Client: The target is ribosome-binding factor A from unclassified Acidobacteriota: MRERGHRAERVAELIREELGELLQCEVKDPRVGFATVIAVHVSADMRTARVAVSILGDESQKKQSMEGLASARNYLRHELAQRLGLRHVPAMVFELDRTEESAQRIEELLRQSRNKP

The starting antibody Fv, with its heavy chain (HC) and light chain (LC) each numbered sequentially, is: VH: DVQLQESGPSLVKPSQTLSLTCSVTGDSISLGSWSWIRKFPGNRLEYMGYVNYIGSTYYNPSLKSRISITRDTSKNQYYLDLNSVTTEDTATYYCANGGGNYWGQGTLVTVSA VL: DIVLTQSPATLSVTPGNSVSLSCRASQSIGKRLHWYQQKSHESPRLLIKAASYLVSGIPSRFSGSGSGTDFTLSINSVETEDFGMYFCQQRYDLPLTFGGGTKLEIK

Modelled complex:
């Protein structure tokens, strides 16, 4: 029980660091666009990694970038397996993180309401 | 089990092109990112560049006008070409995977007249 | 380019004692620092990734710490097989760069 929890948290941290490095330095792929890893959560059974990403752009650009990440999934899993020495890399599920966008949207709405007569 | 091995000439004359091959076994080069690194006399290491899974390249700006990294996925090999060499290019050349987990044994290339 | 400064350049130690090797970055690189060992006539061997994560198969007497600009590789109870060169490498921004190395030698 404790060992599985510690292992999942350790693997999540390693995945976050390696994905950040890969997206920053090694993924020169126009299909992916500019994506930033916000958080990684690995399931207790180590089968799934939920990867929250932030993507700048409009909804069409976000959709294209998410599709690009999906198309790079095999490369990313391959690199993670090699770099982390894992026999079985958790299946990655990319999720769009809208936390920063929500804060920016709230800030814009507040600014707009102050400017309205 | 991933293994990388450099091959090519050990002696190159100034102004010529240094050409090296990295042969990869135990993995498909089309699935990863693959780098060249060199070590000068005096233990200084220099990252030279990479070719990635879609064939995109990065070259260290210090070498950009002289360096080319290519690959042949059917042979599972990737290559370094360094043009217009001088004696300052004398170094041990390594191929390595993108993460630095696997390195070739290194090959010493001497540039001398 | 991000410059990594390793100190000391040479570290003499009696086997059984513990040592720490320093790597300092010219700007913050978070935790994106690798440590390598290189013995004479061998390829670099990755010891530590992301500042503190011990690579599988590396003895537990090796450990890493730090973030931002100051990083340390520690070897607890140095063994005779540990003598050689140690390099740090930043993986924060391209070009990837290495420190100048620390030579660990027998006292």
């Amino acid at each position: 029980m404790r060992e599985r929890g510690h292992r999942a948290e350790r693997v999540a941290e390693l995945i976050r660091e390696e994905l950040g490095e890969l997206l920053q330095c090694e993924v020169k792929d126009p299909r992916v666009g500019f994506a930033t890893v916000i958080a990684v959560h690995v399931s207790a059974d180590m089968r799934t990694a939920r990867v929250a990403v932030s993507i700048l752009g409009d909804e069409s650009q976000k959709k294209q970038s998410m599709e690009g990440l999906a198309s790079a999934r095999n490369y990313l899993r391959h690199e993670l397996a090699q770099r982390l020495g894992l026999r079985h890399v958790p299946a990655m599920v990319f999720e769009l993180d809208r936390t920063e966008e929500s804060a920016q949207r709230i800030e814009e709405l507040l600014r707009q309401s102050r400017n309205k007569p | 089990d991933v293994q990388l091995q450099e091959s090519g000439p050990s002696l190159v004359k100034p102004s010529q092109t240094l050409s090296l091959t990295c042969s990869v076994t135990g993995d498909s080069i089309s699935l990863g990112s693959w780098s060249w690194i060199r070590k000068f006399p005096g233990n200084r290491l220099e990252y030279m560049g990479y070719v990635n899974y879609i064939g995109s390249t990065y070259y260290n700006p210090s070498l950009k006008s002289r360096i080319s990294i290519t690959r042949d996925t059917s042979k599972n090999q990737y290559y370094l070409d360094l043009n217009s060499v001088t004696t300052e290019d004398t170094a041990t050349y390594y191929c390595a995977n993108g993460g630095g987990n696997y390195w070739g044994q290194g090959t010493l290339v001497t540039v001398s007249a | 380019d991000i410059v990594l400064t390793q100190s000391p350049a040479t570290l003499s130690v009696t086997p059984g004692n513990s040592v720490s090797l320093s790597c300092r970055a010219s700007q913050s690189i978070g935790k994106r620092l690798h440590w390598y060992q290189q013995k004479s006539h061998e390829s670099p061997r990755l010891l530590i990734k992301a500042a503190s994560y011990l690579v599988s198969g590396i003895p537990s007497r090796f450990s890493g710490s730090g973030s931002g600009t100051d990083f340390t590789l520690s070897i607890n109870s140095v063994e005779t097989e540990d003598f050689g060169m140690y390099f740090c490498q930043q993986r924060y921004d391209l070009p990837l760069t290495f420190g100048g190395g620390t030579k660990l030698e027998i006292k």

Consultant: All structures here, and all verdicts on whether binding rises, falls or holds, are computed rather than measured.

Client: Is the predicted effect of HC S56K on affinity positive, negative or null?

Consultant: Strongly negative. In CDR-H2, Ser56 rests against Lys28, in a target loop, and hydrogen-bonds to its backbone. The variant cannot be placed reliably. A long, positive side chain probably fits poorly beside another lysine.

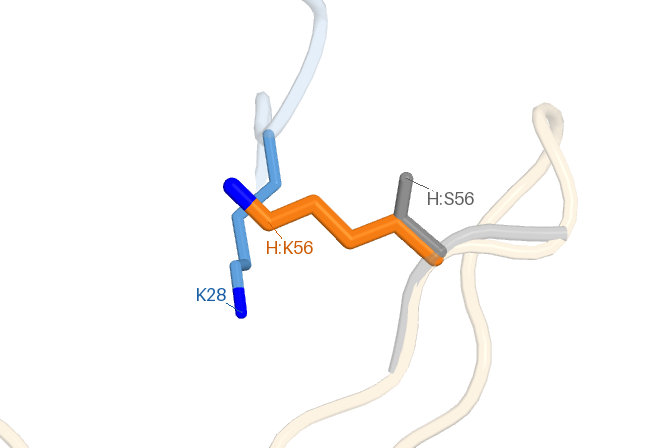
HC S56K overlaid on the parent's pose near target Lys28, with the old side chain gray, the new one orange and target residues blue. In every panel, a dashed line is a polar contact in that particular model; the text goes by what most predictions agree on, which may be fewer bonds.

Client: Relative to the parent, the best design so far, is HC S56D+G99Q modelled as tighter or looser?

Consultant: Much looser, again without a dependable pose. HC Gly99, in CDR-H3, only grazes target Glu79 and Arg83. Either replacement could be responsible, but reversing the charge at 56 brings no rescue, so serine's small size and hydroxyl may be what matter.

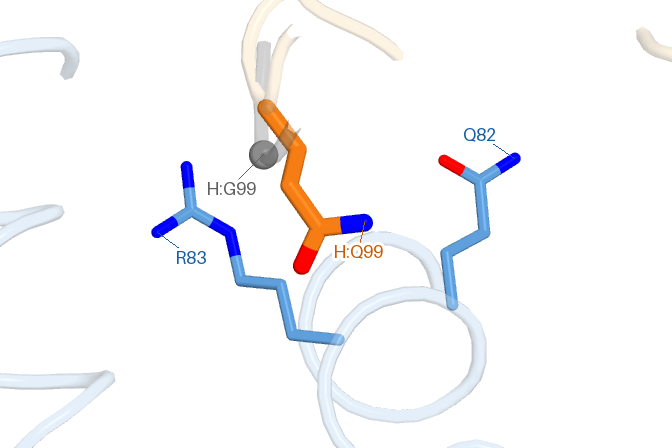
HC G99Q with target Gln82 and Arg83.

Client: Would you classify HC Y102K+LC R32K as enhancing, neutral or detrimental?

Consultant: Neutral for predicted affinity. HC Tyr102 leans on target Gln82, whereas lysine finds no lasting partner. In CDR-L1, position 32 trades contact with target Gly20 for a salt bridge to Glu17. Loss and gain may cancel, or both may be minor.

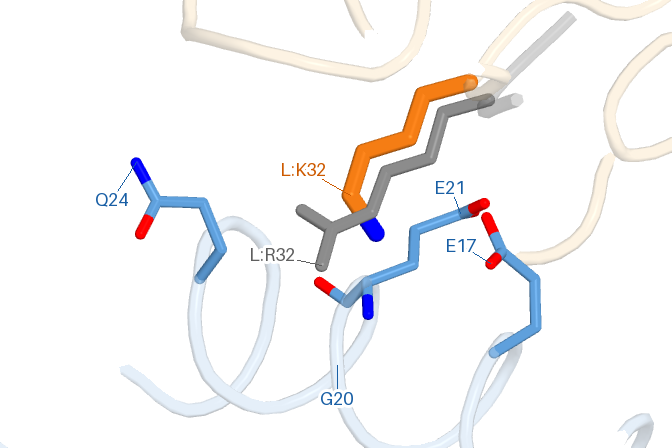
LC R32K with target Glu17, Gly20, Glu21 and Gln24.

Client: Could you check whether HC N52E+LC Y53R gives the target a stronger partner?

Consultant: No, a roughly equivalent one in the predictions. LC Arg53 keeps tyrosine's contact with target Leu14 and adds salt bridges to Glu17 and Glu18. HC Glu52 touches target Lys28 but gives up asparagine's hydrogen bond to the Glu26 backbone, and HC Ser56 loses its backbone bond too. Those losses may offset the new charge pairs.

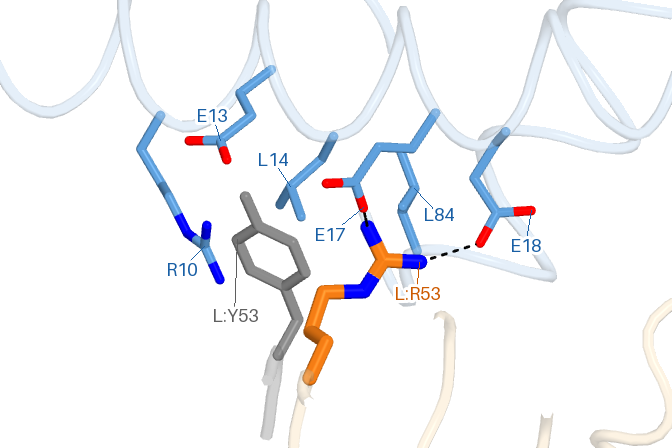
LC Y53R with target Leu14, Glu17, Glu18 and nearby residues.

Client: Real talk, is HC G98S+LC A50R bad news for binding?

Consultant: No, good news: predicted binding rises, and this becomes the parent. In CDR-L2, Ala50 simply touches target Glu17, while arginine lies along Glu17 and Glu18 and forms a salt bridge with the latter. HC Ser98, like the glycine, only skims target Glu26 and Arg83. A positive charge against this acidic helix is the likelier explanation, though neither replacement is tested alone.

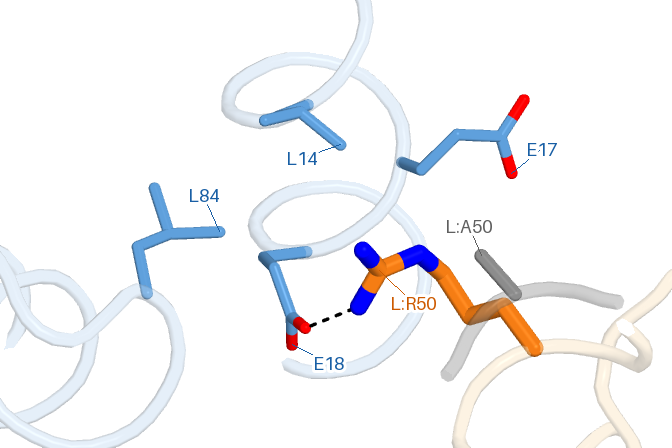
LC A50R with target Leu14, Glu17, Glu18 and Leu84.

Client: Is HC L31N+LC R50K positive, negative or null for affinity?

Consultant: Essentially null, as computed. In CDR-H1, Asn31 retains leucine's contact with target His78 and its backbone hydrogen bond, which needs no particular side chain. LC Lys50 pairs with target Glu18 and Glu21, while LC Lys49 loses its bridge to Glu18. Either positive residue seems acceptable at 50.

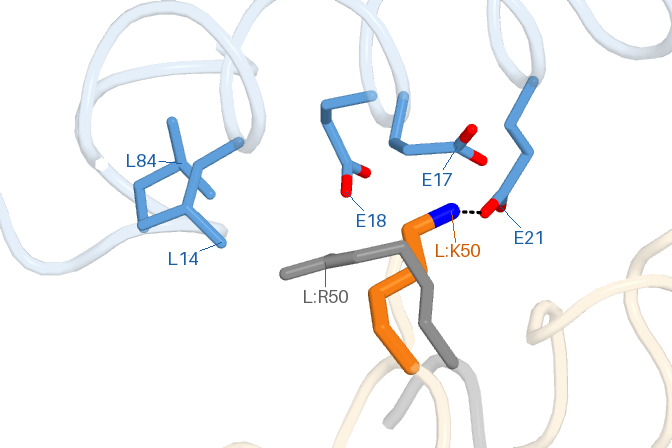
LC R50K with target Glu17, Glu18, Glu21 and nearby leucines.

Client: Does HC G99Q+LC Y53D bind more tightly or more loosely than the parent?

Consultant: Far more loosely, the predictions say. HC Gln99 gains a hydrogen bond to target Arg83, which glycine hardly reaches. However, LC Asp53 gives up tyrosine's contact with target Leu14 and puts a negative charge near Glu17, and LC Lys49 loses its Glu18 bridge. Repulsion is plausible, but both variants carrying G99Q fare badly, so the glutamine may share the blame.

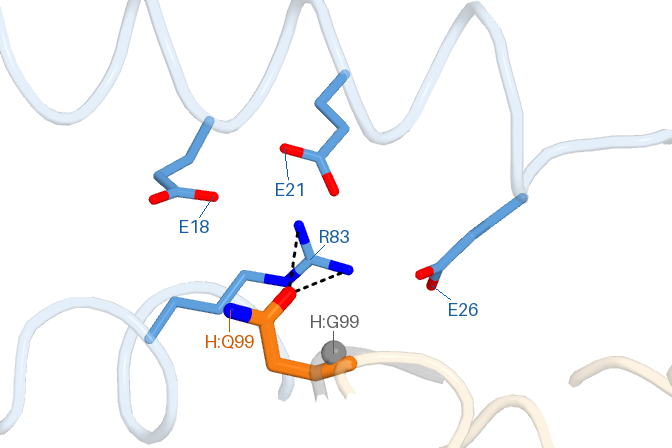
HC G99Q with target Glu18, Glu21, Glu26 and Arg83.

Client: How would you classify HC N101Q+LC Y92Q: enhancing, neutral or detrimental?

Consultant: Enhancing for predicted affinity, so both replacements carry forward. In CDR-H3, Asn101 scarcely meets target Gln82 and Arg83 in the parent, while the longer glutamine settles against both. LC position 92 keeps its backbone hydrogen bond to target Gln24. HC Ser33 also shifts from touching target Tyr75 to hydrogen-bonding with it. The extra reach at 101 may help, but its share isn't isolated.

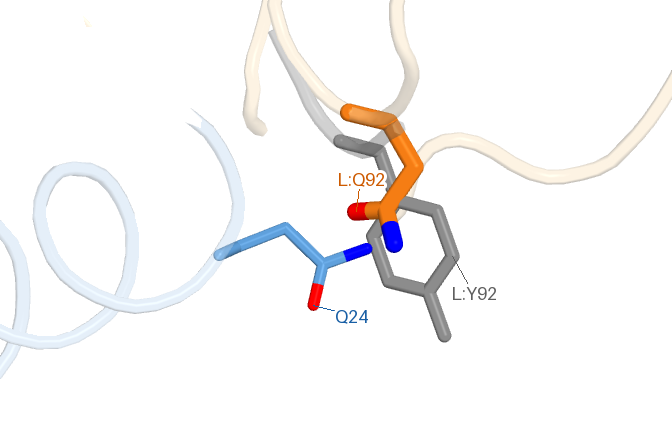
LC Y92Q with target Gln24.

Client: Could you check whether HC G32R+Y53D makes a stronger partner?

Consultant: No, a much weaker one is predicted, with no trustworthy pose. HC Tyr53 nestles among target Val27, Asp29, Ala72 and Tyr75 and hydrogen-bonds to Asp29. Aspartate would remove that ring and set acid beside acid. Arginine also adds bulk where HC Gly32 just brushes the target helix at Tyr75, His78 and Glu79, so both could hurt.

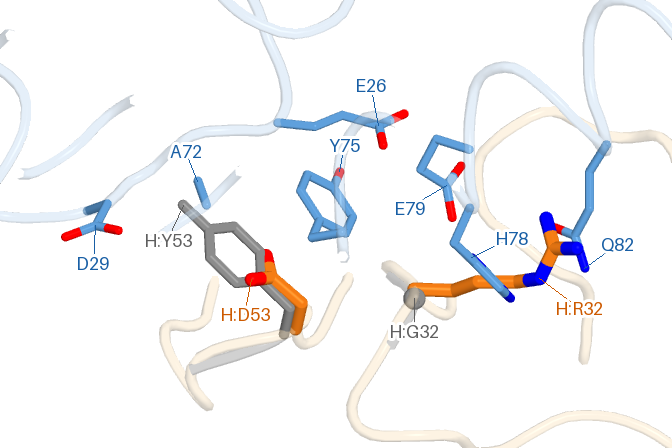
HC G32R+Y53D overlaid on the parent's pose, with target Asp29, Tyr75, His78, Glu79 and their neighbors.

Client: Is HC Y53L+T57D bad news for binding?

Consultant: Yes, predicted binding suffers severely, and the pose is uncertain. Leucine is hydrophobic but lacks Tyr53's flat ring and the hydroxyl that can bond to target Asp29. HC Thr57 bonds to target Lys28 through its backbone, which aspartate could in principle preserve. That casts suspicion on 53 without clearing 57.

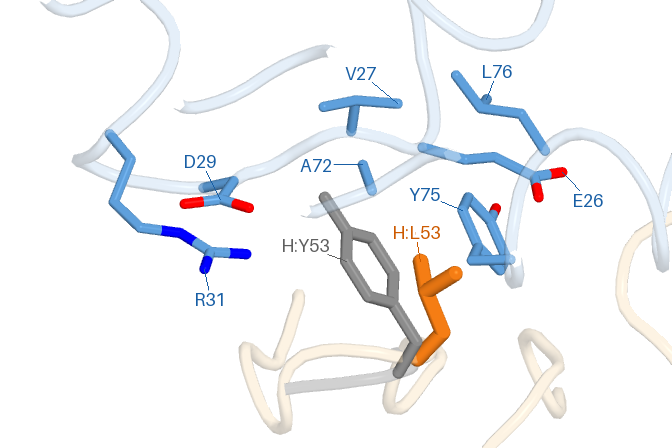
HC Y53L overlaid on the parent's pose, with target Val27, Asp29, Ala72, Tyr75 and their neighbors.

Client: Does HC D27F have a positive, negative or null effect?

Consultant: A large negative one on modelled affinity. In CDR-H1, Asp27 hydrogen-bonds to target His78 and Gln82. Phenylalanine touches both but can make neither bond. HC Leu31 and Ser33 also lose their bonds to target His78 and Tyr75, suggesting that the aspartate helps seat this whole loop on the helix.

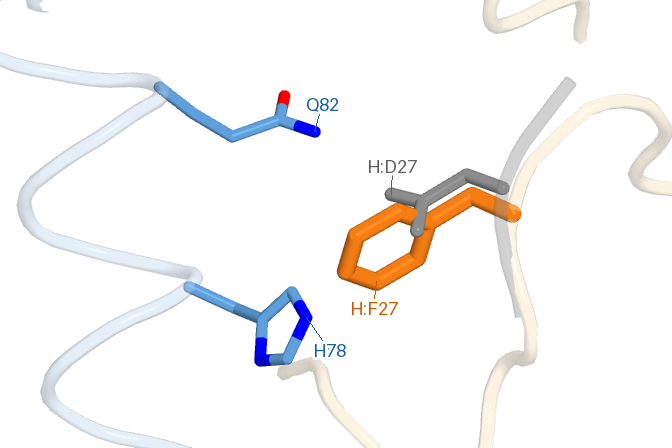
HC D27F with target His78 and Gln82.

Client: Is HC Y50K tighter or looser than the parent?

Consultant: Looser, by prediction. In CDR-H2, Tyr50 covers target Cys25 and Glu26 and bonds to the Cys25 backbone. Lysine keeps that bond, and Glu26 gains a salt bridge and several hydrogen bonds. But the packing against Cys25 goes, as do HC Asn52's bond to the Glu26 backbone, HC Ser33's bond to Tyr75 and HC Tyr53's contact with Val27. The ring's fit apparently outweighs a charge pair.

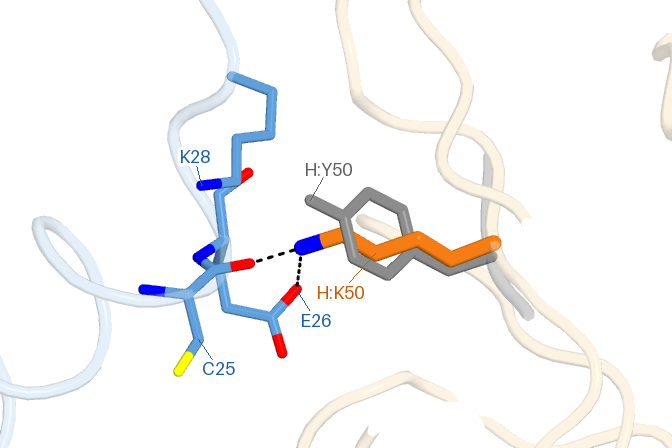
HC Y50K with target Cys25, Glu26 and Lys28.

Client: Is LC K49R enhancing, neutral or detrimental?

Consultant: Enhancing, as modelled, and it joins the parent. This framework position keeps its salt bridge to target Glu18. Lysine's hydrogen bond to the target Arg83 backbone gives way to arginine lying against that residue. The charges are alike, but arginine's flat tip can rest against another arginine, and the neighboring glutamates may soften the repulsion.

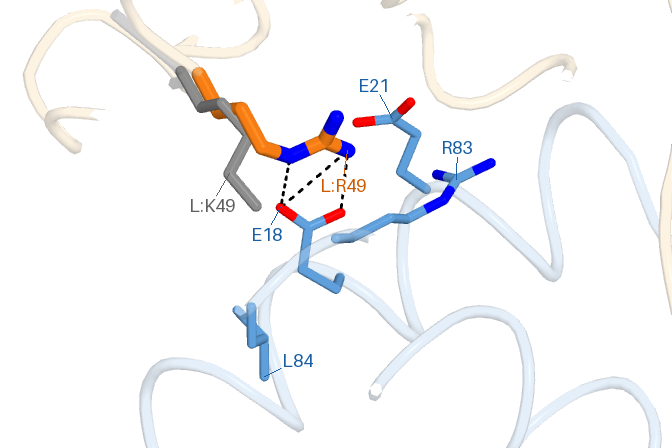
LC K49R with target Glu18, Glu21, Arg83 and Leu84.

Client: Could you check whether HC S33Y+Y53V gives the target a stronger partner?

Consultant: No, the predicted partner is far weaker and has no reliable placement. Tyrosine may crowd the spot where little HC Ser33 bonds to target Tyr75, while valine is probably too short to span HC Tyr53's contacts. All three variants replacing that tyrosine fare very poorly, though each carries a second replacement.

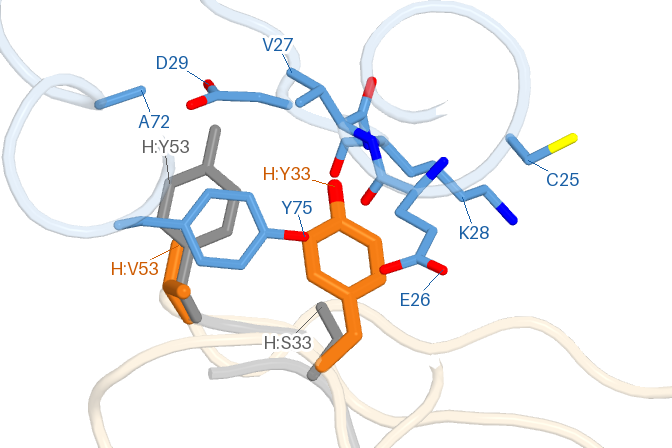
HC S33Y+Y53V overlaid on the parent's pose, with target Cys25 through Asp29, Ala72 and Tyr75.

Client: Real talk, is HC G32R+LC Q92H bad news?

Consultant: Yes, binding is expected to suffer. LC His92 keeps the backbone bond to target Gln24. HC Arg32 goes well beyond glycine's faint contacts, bonding to target His78 and forming a salt bridge with Glu79. Yet HC Asp27 loses its packing against His78 and its bond to Gln82, and HC Leu31 loses its backbone bond to His78. The arginine seems to displace better contacts than it supplies.

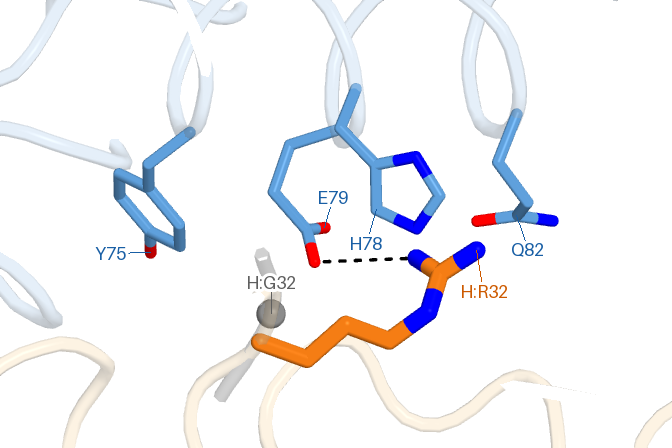
HC G32R with target Tyr75, His78, Glu79 and Gln82.

Client: Which design comes out best overall?

Consultant: The one carrying HC G98S+N101Q and LC K49R+A50R+Y92Q. It is predicted to bind far better than the start, with a confidently modelled interface: VH: DVQLQESGPSLVKPSQTLSLTCSVTGDSISLGSWSWIRKFPGNRLEYMGYVNYIGSTYYNPSLKSRISITRDTSKNQYYLDLNSVTTEDTATYYCANSGGQYWGQGTLVTVSA VL: DIVLTQSPATLSVTPGNSVSLSCRASQSIGKRLHWYQQKSHESPRLLIRRASYLVSGIPSRFSGSGSGTDFTLSINSVETEDFGMYFCQQRQDLPLTFGGGTKLEIK

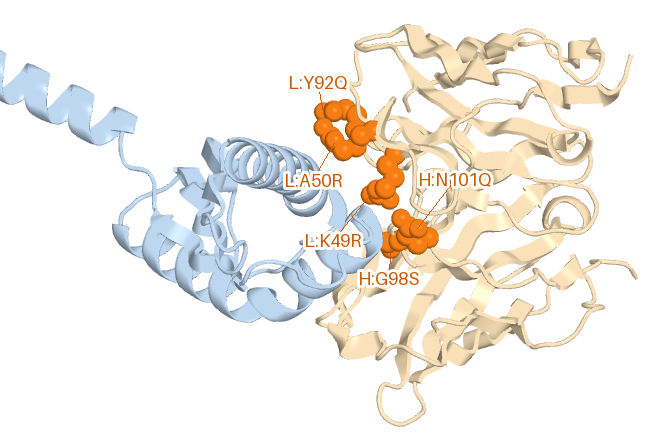
The final complex, with the target pale blue, the binder pale orange and side chains that differ from the start as orange spheres.

Client: So what does this target want from a binder?

Consultant: The predictions favor positive LC side chains facing the acidic helix at target Glu17, Glu18 and Glu21: arginine at 49, arginine or lysine at 50, and the Arg91 present throughout. LC 92 contacts the target through its backbone and appears less particular.

Around target Cys25 to Asp29, they favor HC tyrosines at 50 and 53 and a small serine at 56. Along the helix from Tyr75 to Arg83, they favor hydrogen-bonding HC Asp27 and Ser33, probably with glutamine's reach at 101.

They argue against a charge at HC 56, and against trading Asp27's bonds for bulk or Tyr50's ring for a salt bridge. Less certainly, since these replacements come in pairs, they discourage removing HC Tyr53, enlarging HC Gly32 or Gly99, and placing an acid at LC 53. New contacts seem to pay only when the existing network around them survives.